# Reading a minibinder's interface with formylmethionine deformylase

A histidine projects from a helix of formylmethionine deformylase from Coriobacteriia, near a cysteine and several acidic loops. This patch is the target of an 86-residue helical binder.

Target sequence: MIREIITDEEILSKPCDAATAADAAIADDLVETLLASDEAVCLAANQIGETKRIVAYLNEAGRPQVMYNPRVTQKLKPYTAVEACLSRDEPTAVTRYDWVRVSYEVLVDGELVERKKKIEGNAAQAVQHMIDHCEGILV

Starting binder: MSRKEAYELLAKKLSRVIERYGFMTRDAKVIYNAIKNEEEEYKELMGDEELYNELMSELSKARDANDAQFVLLDFWKKARALAAAQ

In silico complex, binder last:
Amino acid sequence: MIREIITDEEILSKPCDAATAADAAIADDLVETLLASDEAVCLAANQIGETKRIVAYLNEAGRPQVMYNPRVTQKLKPYTAVEACLSRDEPTAVTRYDWVRVSYEVLVDGELVERKKKIEGNAAQAVQHMIDHCEGILV
Amino acid sequence: MSRKEAYELLAKKLSRVIERYGFMTRDAKVIYNAIKNEEEEYKELMGDEELYNELMSELSKARDANDAQFVLLDFWKKARALAAAQ
Repeated sequence: MIREIITDEEILSKPCDAATAADAAIADDLVETLLASDEAVCLAANQIGETKRIVAYLNEAGRPQVMYNPRVTQKLKPYTAVEACLSRDEPTAVTRYDWVRVSYEVLVDGELVERKKKIEGNAAQAVQHMIDHCEGILV
Repeated sequence: MSRKEAYELLAKKLSRVIERYGFMTRDAKVIYNAIKNEEEEYKELMGDEELYNELMSELSKARDANDAQFVLLDFWKKARALAAAQ
């Protein structure tokens, strides 16, 4: 189901709970909502009102990628970026890393399975932005 | 539409360009062209061609998308200030 984007800072500022395989319906709604947007290339579950650590972003081929419980485990090449999102009117300047290693989970046959990935460039920035949302950081 | 409303819409429109292209490209020309392709709407929201020409001049100097995003942030702040001054 396509969901409304939340602008409520009380919801957006809450640190999100760990996600489980039972949250797959939230991940499905997140992907549908992302694909329906003309403007967003990444979206966190709390932006659709769900305080769970689930994020989605579009890869270079335009295909949605879902991460459960993402976290950065290594980071290199800092820079300052200007970012905005659909949930807020004010763009922000934030420190990002052009190279990250991310630990996360994917849903495989009803179970969450751990993955690790080295991510660079635009995708790295998007994932870091989405992890901030999972931490309740207003970006 | 009032001048205040136009500047508020300008700020919102700039923020949406920042969001869309901030994770999408490293090429400043992509951002330049995103603004250029809606030139008449931007001129209308800005209320004068001189402000639009200033924006495009600063965007043309950007070396990459990150530089261009900072230009957009600067103009977002200008739009907010202009709206508040109405």

All structures and binding outcomes here are computational estimates, and none has been measured. Each variant mutates the binder and is compared with the baseline, the best design so far.

## The first helix and its surroundings

In which direction do R20->H, F23->I and F70->L shift affinity? Downward; predicted affinity drops sharply. Binder F23 lies against target V41, C42, E83, Q125, A126 and H129, whereas the shorter isoleucine misses C42 and E83. Binder H20 trades a hydrogen bond to target D38's backbone for one to E39's, and L70 loses target T80. Thinner packing may be responsible.

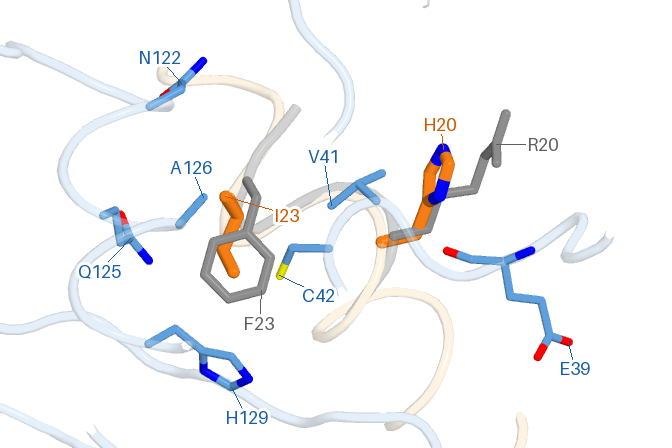
F23->I and R20->H near target E39, C42 and H129, with old side chains gray, new ones orange and target residues blue. In every panel, a dashed line is a polar contact in that particular model; the description keeps to bonds found in a majority of the models.

Gain, loss or no change from R16->K, R20->P and F70->M? A large predicted loss. Binder K16 gives up arginine's packing on target E39 and L86, M70 loses target T80, and P20 loses the bond to target D38. Proline may also distort the first helix.

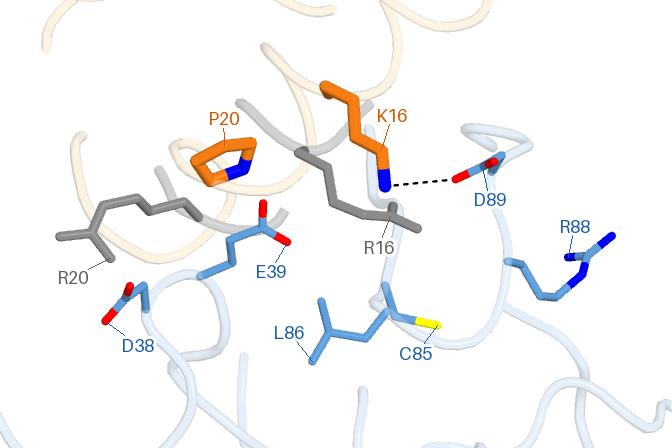
R16->K and R20->P near target D38, E39 and L86.

Would swapping in E19->D, F70->Y and L73->H be an upgrade? No, a predicted downgrade. The shorter binder D19 stops packing on target L86, although Y70 adds target A81. Binder H73, on the fourth helix, still meets target V82 and P91, but its polar ring may suit them less than leucine.

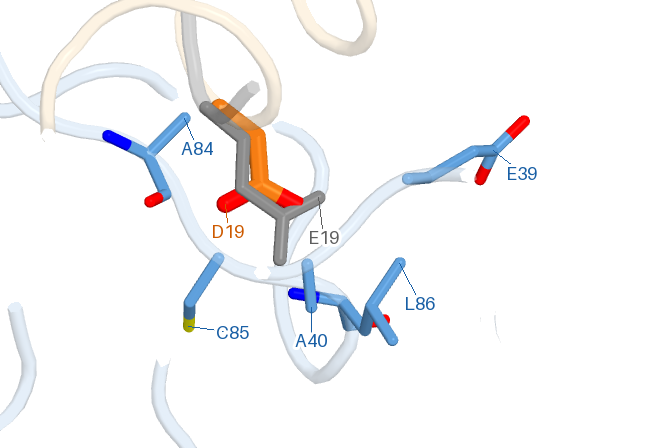
E19->D near target A84, C85 and L86.

Does a variant with E19->A, R20->K and F70->V bind less or more avidly than the baseline? About equally, by prediction. Binder A19 loses target L86, K20 loses the bond to target D38, and V70 only grazes target V82. Removing the binder's negative charge beside target E39 may compensate.

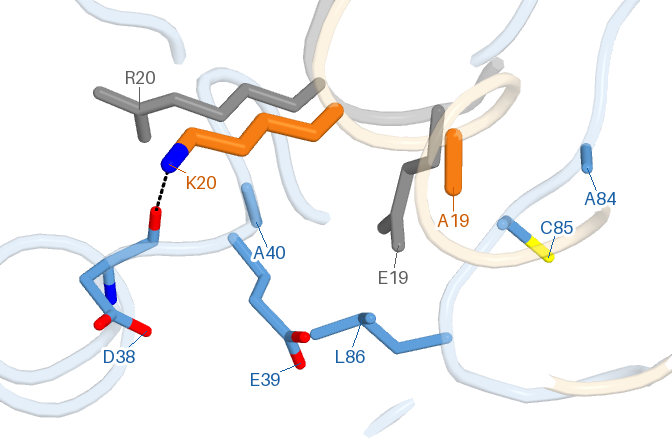
E19->A and R20->K near target D38, E39 and L86.

## The hydrophobic center and the following loop

How would binding shift with I18->F, F23->Q and R26->L? It would likely weaken greatly. The complex cannot be modelled reliably, so the new contacts are unknown. In the baseline, binder I18 packs against target V82, E83, A84 and P91, while R26, in the loop, forms a salt bridge with target D98 and hydrogen bonds with G121 and N122.

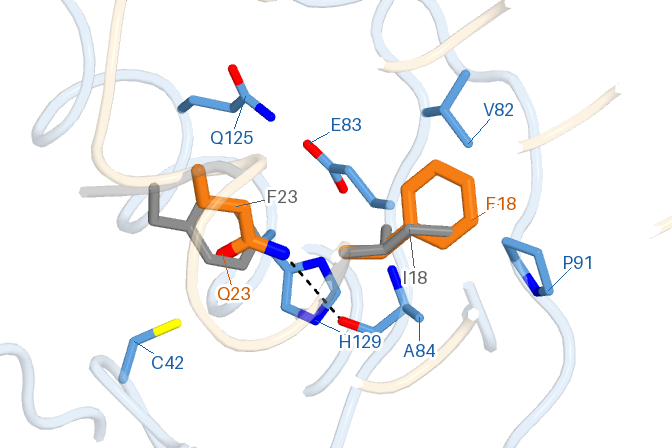
F23->Q and I18->F near target V82, Q125 and H129.

Suppose F23->V, R26->I and L73->K were introduced; what would happen? Binding would probably weaken markedly. Binder V23 falls short of target C42, E83 and H129, and I26 cannot replace arginine's salt bridge or hydrogen bonds. Binder K73 adds target T92 but brings charge to a nonpolar patch.

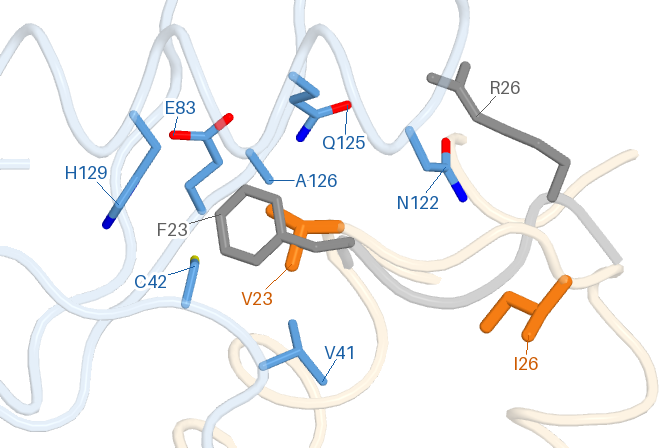
F23->V and R26->I near target C42, N122 and H129.

Which way do E19->R, R20->A and M24->R move affinity? Neither way; it likely stays about level. Binder R19 turns a like-charge pairing with target E39 into a salt bridge. Binder A20 loses the bond to target D38, and R24 packs on target V41 but loses the backbone bond to N122. These changes may cancel.

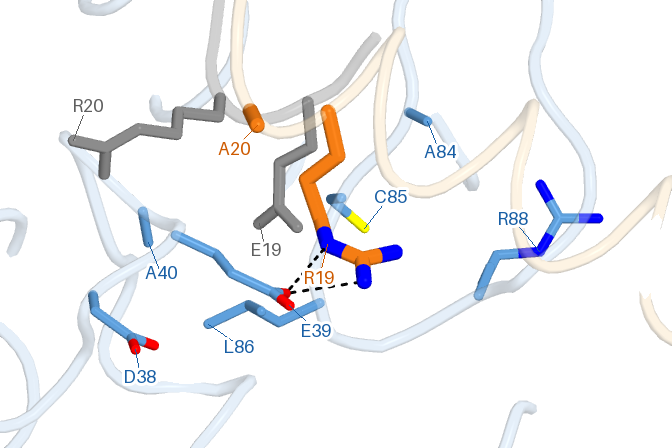
E19->R and R20->A near target D38, E39 and L86.

Do I18->M, E19->M and F23->M bring gain or loss? Little change is predicted. Binder M18 loses target E83 and A84, while M19 packs on target E39 without repelling it. Binder M23 still reaches target C42 and H129, suggesting that a long, flexible hydrophobe can partly replace the ring.

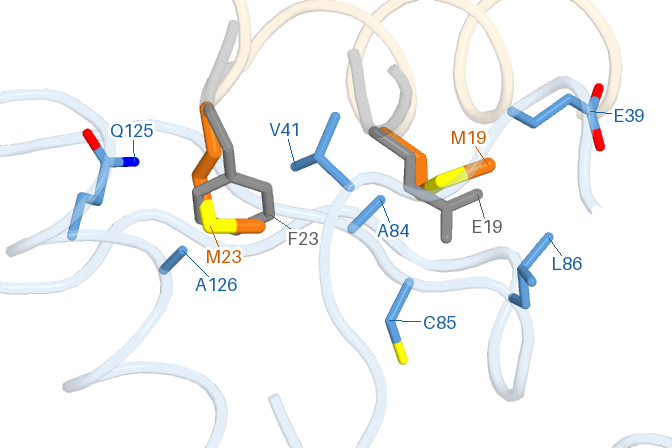
F23->M and E19->M near target E39, L86 and Q125.

## Where the two helices meet the target

Would R20->K, Q69->N and F70->L upgrade binding? No, they are a computed downgrade. Binder K20 loses the bond to target D38 and L70 loses target T80, while N69 keeps target V82. Similar losses were tolerated alongside E19->A, so the acid remaining at binder position 19 may matter.

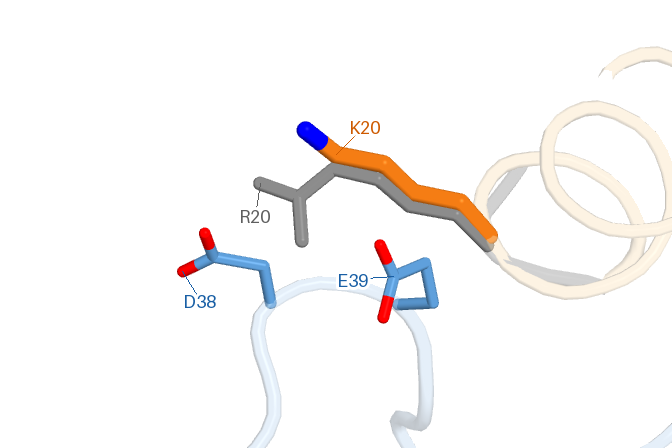
R20->K near target D38 and E39.

Is binding less or more avid with E19->Y, F23->L and Q69->T? More avid, by prediction, and this variant becomes the baseline. Binder Y19 keeps packing on target A84, C85 and L86, adds A40 and V41, and hydrogen bonds to the backbone of V41 and C42. Binder L23 loses target C42, A126 and H129, and T69 scarcely meets target V82. Tyrosine is therefore the likeliest contributor, though it is not tested alone.

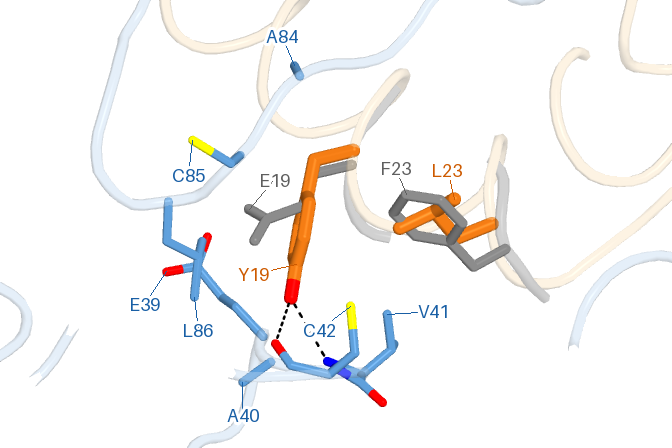
E19->Y and F23->L near target V41, C42 and L86.

How would binding respond to S15->A, R16->N and Y19->F? It would likely weaken. Without the hydroxyl, binder F19 loses the bonds to target V41 and C42. Binder A15 likewise loses its bond to target D89's backbone, and N16 forfeits the baseline's salt bridge with target E39. Any of these polar losses could matter.

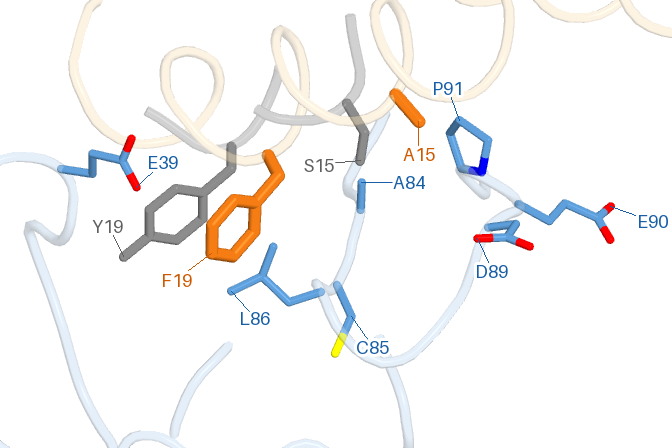
Y19->F and S15->A near target C85, L86 and D89.

What would I18->L, L23->K and T69->F do? They would probably weaken binding greatly. Binder L18 loses target E83 and A84, while F69 packs on target V82. Binder K23 reaches target C42, A126 and H129, but may pay heavily for burying a charge there.

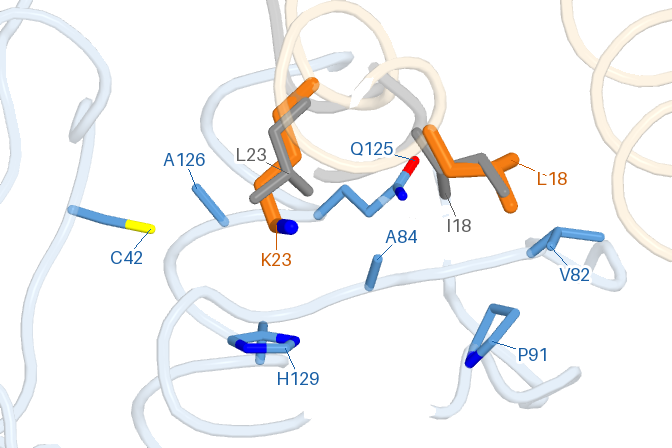
L23->K and I18->L near target C42, V82 and H129.

Where do R20->E, T69->E and L73->F send affinity? Downward, steeply, in the prediction. Binder E20 loses backbone bonds to target D38 and E39 and puts an acid near both, while E69 makes little contact. Binder F73 keeps target V82 and P91, but its bulk may explain why neighboring W76 loses its bond to target D89.

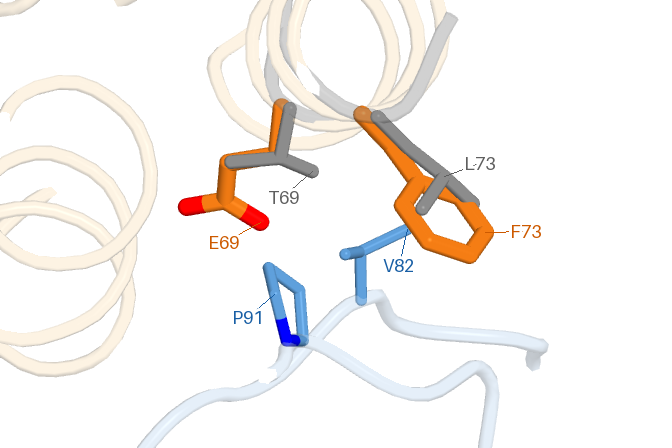
L73->F and T69->E near target V82 and P91.

## The polar rim and the binder's body

Is it gain or loss with R20->Q, N66->L and F70->L? A large computed loss. Binder Q20 only brushes target D38 and E39. Binder L66 packs on target Y79 but cannot make asparagine's bond to T80's backbone, and L70 also loses target T80, which may loosen the fourth helix's hold.

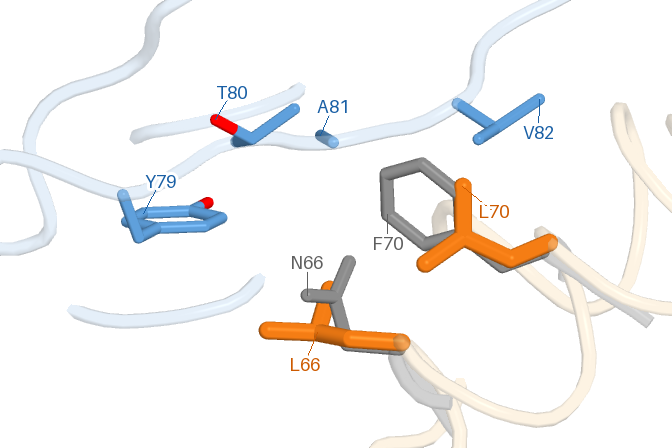
N66->L and F70->L near target Y79, T80 and V82.

Would S15->A, R26->Y and N66->D be an upgrade? No, a severe predicted downgrade. Binder Y26 merely packs on target N122, giving up arginine's links to Y79, D98 and G121. Binder A15 and D66 lose their bonds to the backbone of target D89 and T80, respectively. Packing appears a poor substitute for these polar anchors.

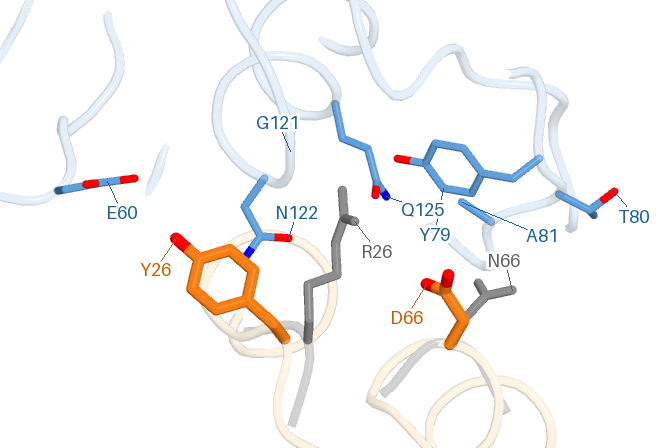
R26->Y and N66->D near target Y79, T80 and N122.

Does the binder hold less or more avidly with R16->V, Y19->R and L23->A? Much less avidly, by prediction. Binder R19 gains a salt bridge with target E39 as V16 loses one, and tyrosine's backbone bonds disappear. Binder A23 touches only target Q125, probably leaving its pocket underfilled.

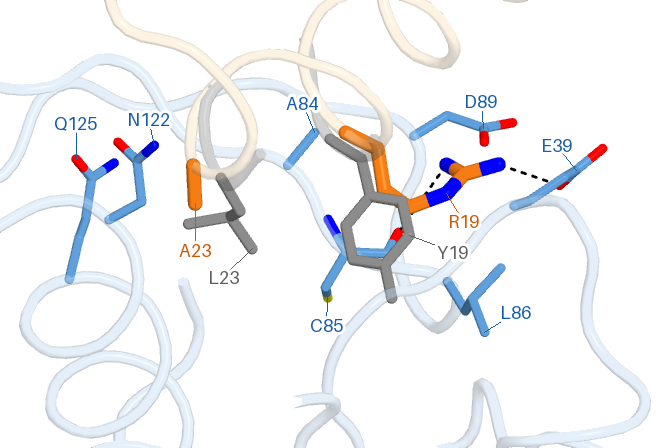
Y19->R and L23->A near target E39, L86 and Q125.

How would binding shift with L10->A, L23->F and E50->G? It would probably strengthen, and this variant becomes the baseline. Binder F23 regains target C42, A126 and H129, now alongside Y19. Binder positions 10 and 50 make no lasting target contact before or after, so the ring is the likely cause, although indirect effects remain possible.

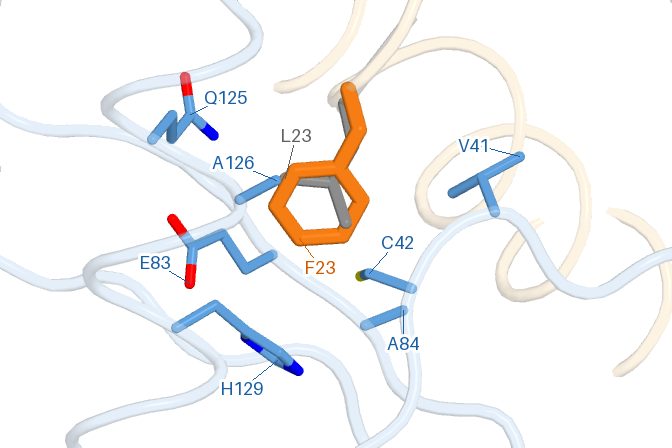
L23->F near target C42, A126 and H129.

## What the target favors

This last baseline is the best design overall, with a confidently modelled interface and much stronger predicted binding than the start. It carries L10->A, E19->Y, E50->G and Q69->T.

Final binder: MSRKEAYELAAKKLSRVIYRYGFMTRDAKVIYNAIKNEEEEYKELMGDEGLYNELMSELSKARDANDATFVLLDFWKKARALAAAQ

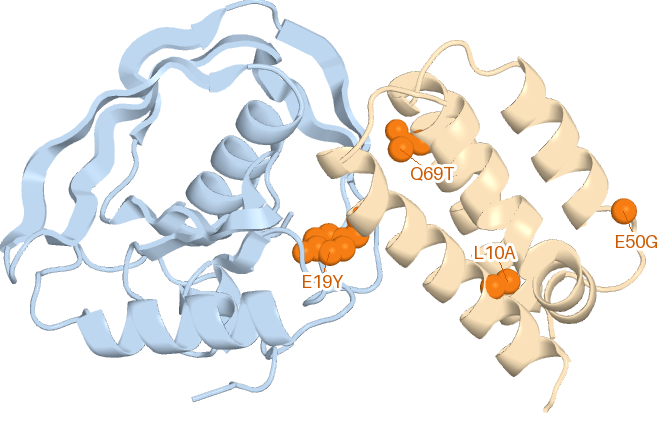
The final complex, with the target pale blue, the binder pale orange and side chains that differ from the start as orange spheres.

Because mutations come in groups, individual preferences are inferences. The predictions favor two aromatic binder residues at the center: Y19, whose hydroxyl can reach the backbone of target V41 and C42, and F23, packed against target C42, Q125, A126 and H129. Methionine or leucine can serve at binder position 23, whereas small, beta-branched or polar residues there accompany large losses.

Around this center, the predictions favor binder R16 and R26 pairing with target E39 and D98, and binder S15, N66 and W76 bonding to the target backbone. Binder I18, F70 and L73 supply hydrophobic cover for target V82 and its neighbors, though 18 and 70 allow some substitution. Binder position 20 can accept lysine or alanine in some combinations. The predictions argue against proline there, acids facing target D38 and E39, polar residues at binder position 73, and giving up R16 or R26.